Target, a GNAT family protein from Marispirochaeta aestuarii: MIILEKFDQENIPQLLSWLEKSDAKFLLQFAGPRYKFPLNEEQLMESLKSKDYMLLKAIDTETRRIIGHCQFMRIDTKQSKASIGRILIDPEIRGNGFGLQLINEMKIYAKEELELSKIDLRVFDFNTSAFRCYLKAGFIETSVHENHIPEFNETWKSITMECDL

Starting design, a 78-residue minibinder: SPHLFTYYGLRLAQILRRIARELIELLREYREEGLSREEFERQYADLRRRSIKSLRDFFAEAGAAFEKARREAEASGQ

Computed backbone of the complex, before any changes:
């Protein structure tokens, strides 16, 4: 089973090591508008200091190992909503059902720790495994957006998905 | 199972720490930052109501999870 705890500065080296093993399209999705390549400690420390973000580590309660990372963004306590993203499982254990467990644990954390009633996310249309995982977790598609990606000189479609809590 | 106890124990601890943190912050606002007694009482009543709901929802979920695990153990052991 997975539990979420606050991510801190000492966890940064492990996150960066996981990202080094990731392809360019994944890194661009992970970076989003907040981060720039190459991702570094300074950028992550800026997120840790920001009240708009909550960075979390995923811990396997059976092995006590850190197995993933995730973030809440644009936390709005007045409207009881936030966005989720930057969801990453240790590359060495991907495909073992931890992705769905992590998303479900984020829903619990959102409801119990942040007292939110709704969360949303964006996923690129080509990331079909993530999209299916969000559907299984109870997210529904609400809109589609086009994004110009200067790094590839391409236009990518992103899907906004929402989940009531 | 021992894994369920560990997991739900950790989740309960997180809920209780959140409630304590909110109460401590509310008390600090009242004692140190000029929050009126009337506003303190309103916010305390709200915190109490939300905390009771959170704990009820938690124990309902945990109880269902332990009952499911008990039924599954009985089915596999018999």
């Amino acid at each position: 089973m997975i539990i979420l705890e606050k991510f801190d500065q000492e966890n940064i080296p492990q996150l960066l090591s996981w990202l080094e093993k990731s392809d360019a399209k994944f890194l661009l999705q992970f970076a989003g508008p907040r981060y720039k390549f190459p991702l570094n400690e300074e950028q992550l420390m800026e997120s840790l200091k920001s009240k708009d973000y909550m960075l979390l580590k995923a811990i396997d309660t059976e092995t006590r190992r850190i197995i993933g990372h995730c973030q809440f963004m644009r936390i709005d306590t007045k409207q009881s909503k936030a966005s989720i993203g930057r969801i990453l499982i240790d590359p060495e254990i991907r495909g073992n059902g931890f992705g769905l467990q992590l998303i479900n644990e984020m829903k619990i954390y959102a409801k119990e720790e942040l007292e939110l009633s709704k969360i949303d996310l964006r996923v690129f249309d080509f990331n079909t495994s993530a999209f299916r995982c969000y559907l299984k977790a109870g997210f529904i598609e609400t809109s589609v957006h086009e994004n110009h990606i200067p790094e590839f000189n391409e236009t990518w479609k992103s899907i906004t998905m929402e989940c009531d809590l | 199972s021992p894994h369920l106890f560990t997991y739900y124990g950790l989740r309960l601890a997180q809920i209780l720490r959140r409630i304590a943190r909110e109460l401590i912050e509310l008390l600090r606002e009242y004692r140190e930052e000029g929050l009126s007694r009337e506003e303190f009482e309103r916010q305390y009543a709200d915190l109490r109501r939300r905390s009771i709901k959170s704990l009820r929802d938690f124990f309902a979920e945990a109880g269902a999870a332990f009952e499911k695990a008990r039924r599954e153990a009985e089915a596999s052991g018999q």

The site joins the target's N-terminal residues (Met1, then Ile2, Ile3 and Leu4 in a strand) to a helical face bearing Glu105, Ile108, Tyr109, Lys111, Glu112 and Glu113. Thr61, Glu62 and Glu115 lie in neighbouring loops. The site is therefore acidic with a hydrophobic patch, and the binder meets it mainly with its first helix.

All structures and outcomes here are computed predictions, with no affinity measurements behind them. Each substitution is made in the running best binder, initially the starting design, and judged against it.

## Variant 1: Arg37Glu

You need a binder at least as good as the running best. Does Arg37Glu clear that bar?

Result: Yes, it is predicted to surpass it, and is carried forward. Position 37, in the binder's second helix, makes no steady target contact as either residue, so the contacts do not explain the gain.

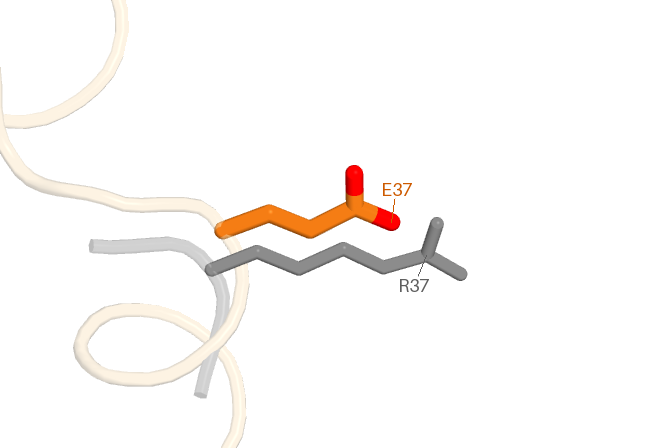
Arg37Glu, with the old side chain gray and the new one orange; target residues, blue in these close-ups, are too distant to appear here. The close-ups each come from a single predicted structure, whose polar contacts are dashed; a bond that most other predictions lack is treated as absent in the text.

## Variant 2: Arg18Met

How would Arg18Met affect complex formation with the target?

Result: Complex formation is predicted to be strongly disfavoured. Arg18, in the first helix, hydrogen-bonds to the backbone of target Glu112, rests against Glu113 and Glu115, and forms a salt bridge with Glu115. With methionine, no reliable docking arrangement emerges. Its long but uncharged chain probably cannot satisfy this cluster of oxygen atoms.

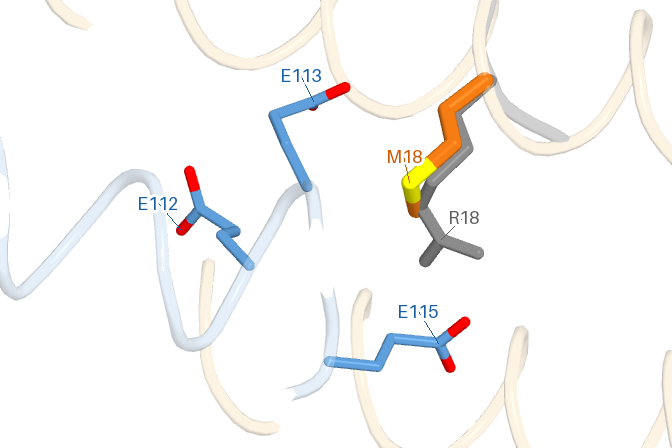
Arg18Met, overlaid on the earlier design's pose, with target Glu112, Glu113 and Glu115.

## Variant 3: Tyr7Lys

Is Tyr7Lys predicted to strengthen or weaken binding?

Result: It is predicted to weaken it greatly. Tyr7, in the first helix, lies against target Met1, Ile2, Ile3 and Glu105 and hydrogen-bonds to Glu105. The lysine variant cannot be placed with confidence. Although a positive charge might suit the glutamate, a thin, flexible chain is probably a poor replacement for a hydroxyl-bearing ring.

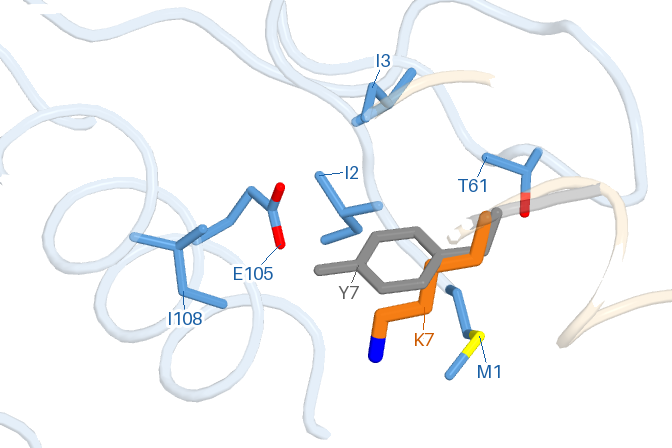
Tyr7Lys, overlaid on the earlier design's pose, with target Met1, Ile2, Ile3 and Glu105.

## Variant 4: Arg11Gln

Would Arg11Gln be a gain or a loss for binding?

Result: A large predicted loss. One helical turn beyond Tyr7, Arg11 lies across target Ile3 and Ile108 and forms a salt bridge with Glu112. Glutamine is shorter and neutral, so it cannot make that bridge, which may be why the variant has no dependable pose.

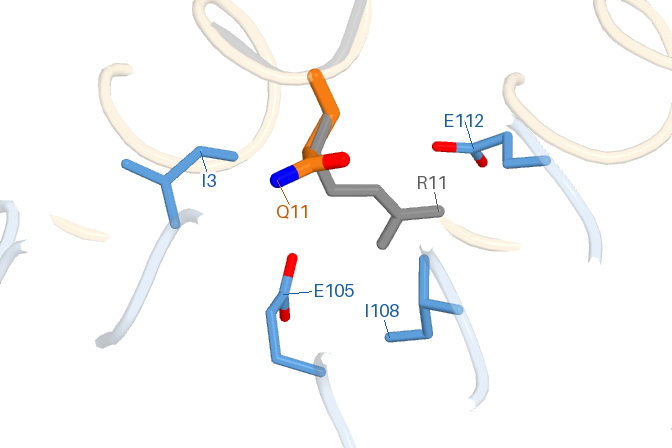
Arg11Gln, overlaid on the earlier design's pose, with target Ile3, Ile108 and Glu112.

## Variant 5: Glu22Gln

Does Glu22Gln at least match the running best?

Result: Yes, it is predicted to do better, and is carried forward. Glu22, in the first helix, holds a negative charge close to target Glu115. Glutamine is similar in size but hydrogen-bonds to Glu115 instead. The gain plausibly comes from turning a repulsion into an attraction.

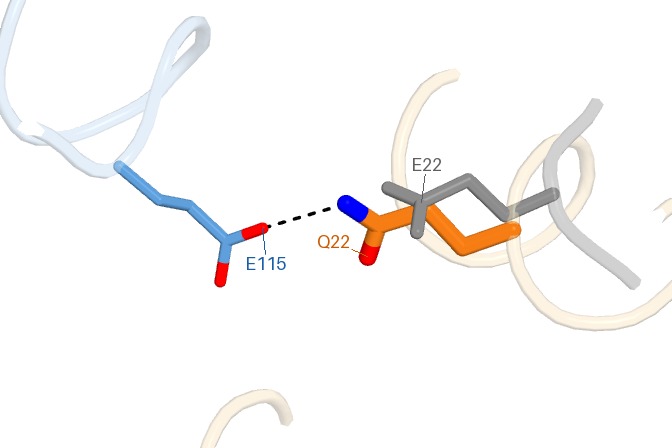
Glu22Gln with target Glu115.

## Variant 6: His3Leu

What does His3Leu do to complex formation?

Result: It is predicted to leave it essentially unaffected, and His3 stays. At the start of the first helix, histidine and leucine both lean on target Glu62, suggesting that this contact does not need a polar ring.

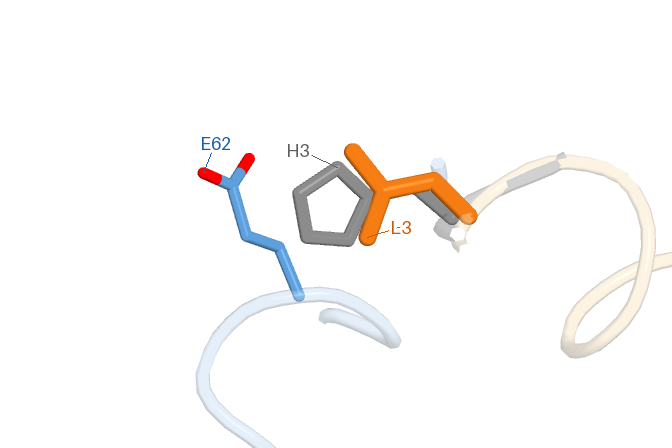
His3Leu with target Glu62.

## Variant 7: Glu61Lys

Should Glu61Lys strengthen or weaken binding?

Result: It is predicted to weaken it. Glu61, in the second helix, sits near the like-charged target Glu112, but lysine finds no steady partner. Binder Ser54 gains a hydrogen bond to Glu112, while Arg11 loses its salt bridge and Ile15 its packing with that residue. Those losses may outweigh the relief of repulsion.

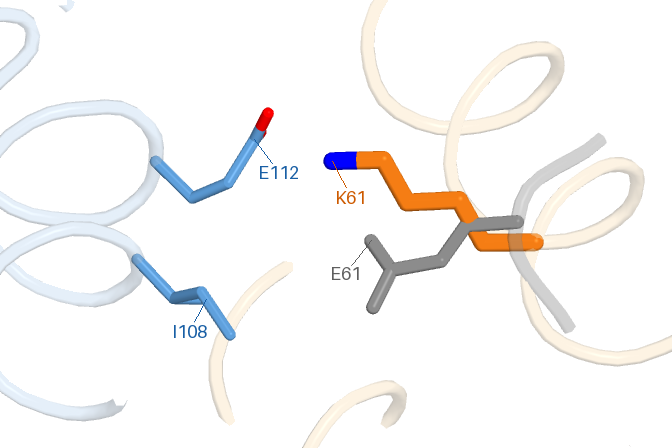
Glu61Lys with target Ile108 and Glu112.

## Variant 8: Arg11Lys

Is Arg11Lys a gain or a loss for binding?

Result: A large predicted loss. Lysine still touches target Ile3 and Ile108, but its salt bridge goes to Glu105 instead of Glu112. Binder Ile15 loses its packing against Glu112 and its backbone hydrogen bond to Glu113. A new bond from binder Ser54 to Glu112 and the easing of binder Glu61's repulsion do not compensate. Taken with Arg11Gln, this suggests that arginine's reach and broad guanidinium group matter as well as its charge.

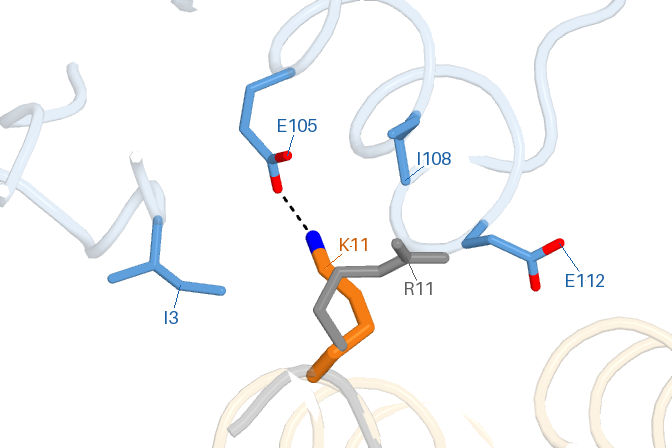
Arg11Lys with target Ile3, Glu105, Ile108 and Glu112.

## Variant 9: His3Ser

Is His3Ser at least as good as the running best?

Result: Yes, it is predicted to roughly match it, and His3 stays. Serine keeps the contact with target Glu62 and adds a hydrogen bond. At the interface's edge, such a bond may be worth little more than one to water.

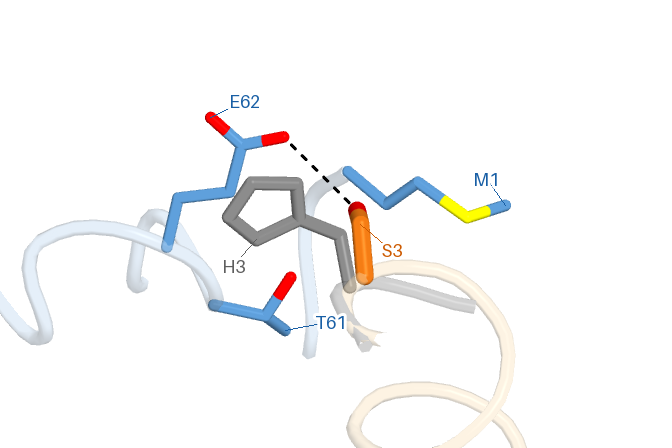
His3Ser with target Met1, Thr61 and Glu62.

## Variant 10: Leu4Met

What effect do you expect from Leu4Met on complex formation?

Result: Little or none is predicted, and leucine stays. Binder Leu4, in the first helix, packs against target Met1, whereas methionine only grazes it. This hydrophobic contact seems to contribute little.

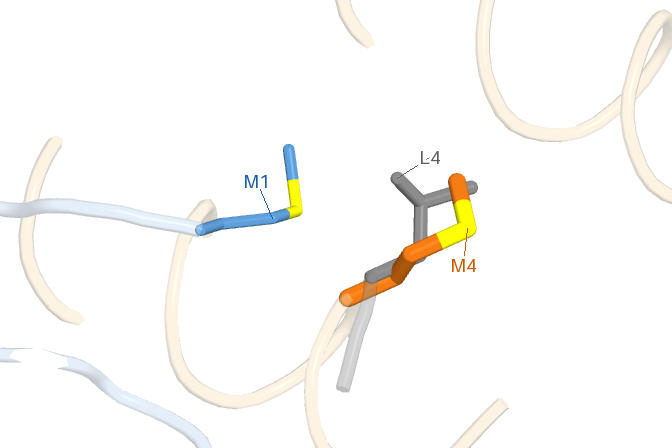
Leu4Met with target Met1.

## Variant 11: His3Phe

Does His3Phe strengthen or weaken binding?

Result: Neither; predicted binding stays about the same, and His3 is retained. Phenylalanine rests on target Glu62 as histidine does. With aliphatic, small polar and aromatic replacements all tolerated, position 3 appears permissive.

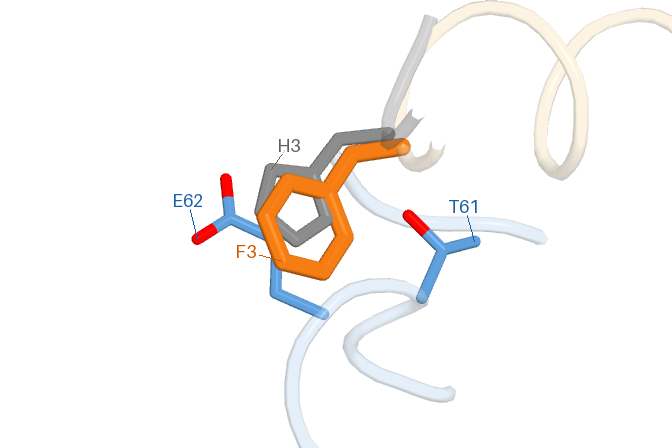
His3Phe with target Thr61 and Glu62.

## Variant 12: Tyr7Phe

Would binding gain or lose from Tyr7Phe?

Result: It is predicted to lose heavily. Removing the hydroxyl ends the hydrogen bond to target Glu105. The ring still meets Met1 and Glu105 but leaves Ile2, Ile3 and Thr61. Binder Arg11 also loses Ile3, and Ile15 its backbone bond to Glu113, although Arg21 gains a salt bridge to Glu113. The hydroxyl probably holds the ring in place; with lysine also faring badly, both parts of tyrosine seem necessary.

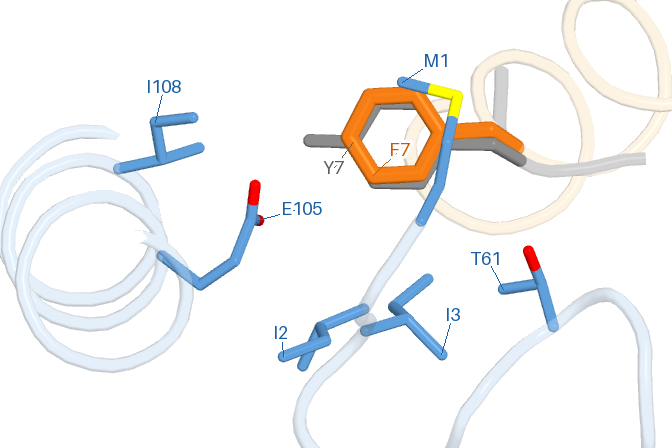
Tyr7Phe with target Met1, Ile2, Ile3, Thr61 and Glu105.

## Variant 13: Gln14Pro

Does Gln14Pro meet the standard of the running best?

Result: No, it is predicted to fall short. Gln14, midway along the first helix, touches target Ile3 and hydrogen-bonds to the backbone of target Leu4. Proline gives up both for contact with Glu113, and binder Tyr7 loses Ile2. The missing bond is a likely cause, and proline may also distort the helix.

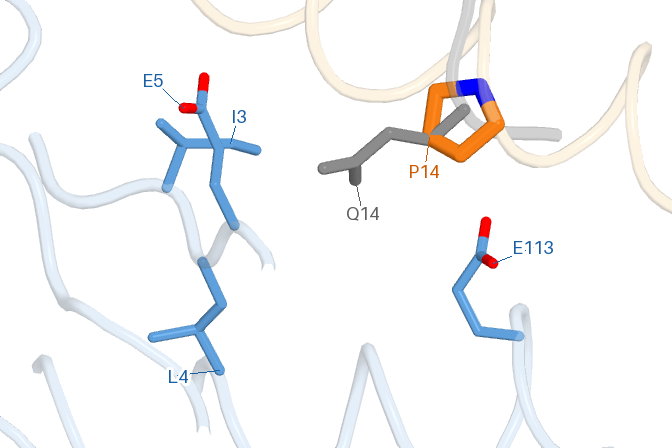
Gln14Pro with target Ile3, Leu4 and Glu113.

## Variant 14: Gln14Arg

How does complex formation respond to Gln14Arg?

Result: It is predicted to be favoured, and the substitution is carried forward. Arginine leaves target Ile3 but keeps the bond to the target's Leu4 backbone, packs against Tyr109 and forms a salt bridge with Glu112. Binder Arg21 gains a salt bridge to Glu113, while Ile15 loses its backbone bond there. Arginine probably helps by engaging the target's strand and acidic helix at once.

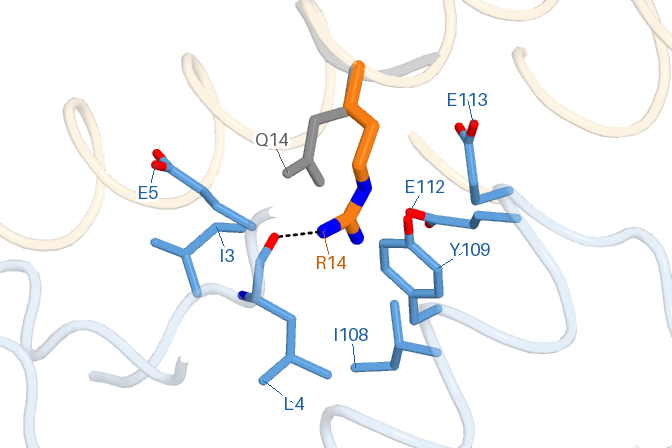
Gln14Arg with target Ile3, Leu4, Tyr109, Glu112 and Glu113.

## Variant 15: Arg14His

Is binding stronger or weaker with Arg14His?

Result: It is predicted to be weaker, so Arg14 stays. Histidine touches target Ile3 and hydrogen-bonds to Glu5, but loses the Leu4 backbone, Tyr109 and Glu112. Shorter and mostly neutral, it seems unable to span strand and helix.

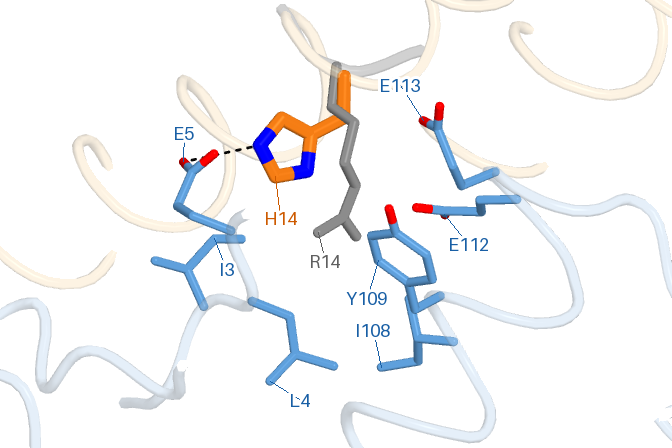
Arg14His with target Ile3, Leu4, Glu5, Tyr109 and Glu112.

## Variant 16: Asp57Glu

Does Asp57Glu bring a gain or a loss in binding?

Result: Neither one, by prediction, and Asp57 stays. In the second helix, aspartate scarcely reaches target Lys111, while the longer glutamate forms a salt bridge with it. The cost of immobilising and desolvating two flexible chains may cancel the benefit.

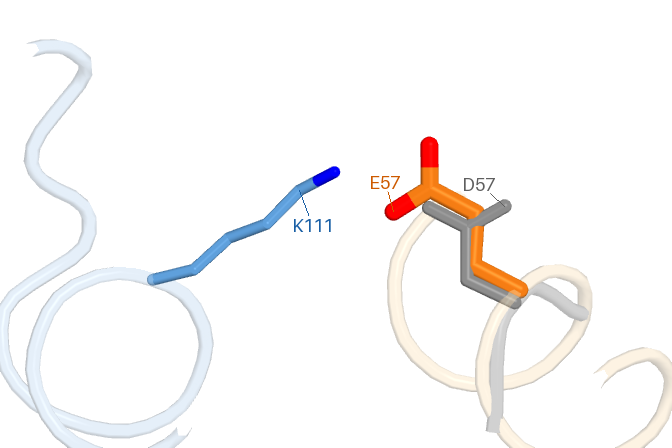
Asp57Glu with target Lys111.

## The overall best design

The best design carries Gln14Arg + Glu22Gln + Arg37Glu. Its interface is modelled with confidence, and it is predicted to bind far better than the starting design.

Final sequence: SPHLFTYYGLRLARILRRIARQLIELLREYREEGLSEEEFERQYADLRRRSIKSLRDFFAEAGAAFEKARREAEASGQ

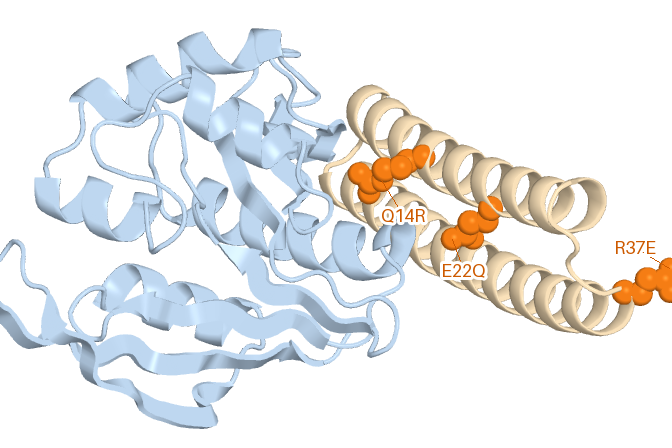
The final complex, with the target pale blue, the binder pale orange and side chains that differ from the start as orange spheres.

## What this target wants

The predictions favour a helix that presents one tyrosine and a row of arginines. Binder position 7 needs both a ring for the target's N-terminal residues and a hydroxyl for Glu105. Arg11 covers target Ile3 and Ile108 while pairing with Glu112, Arg14 links the target's Leu4 backbone to Tyr109 and Glu112, and Arg18 engages the Glu112 backbone and Glu115. Position 22 does better with a neutral hydrogen-bond donor than with an acid beside target Glu115. Glu37 is also favoured, for reasons the contacts do not reveal.

Positions 3, 4 and 57 tolerate the replacements tried without predicted benefit. The predictions argue against replacing Tyr7, Arg11 or Arg18, even conservatively at 7 and 11, and against proline or histidine in place of Arg14. They also argue against adding positive charge indiscriminately: lysine fares worse at 7, 11 and 61, so charge appears to help only where the side chain fits and preserves the neighbouring contacts.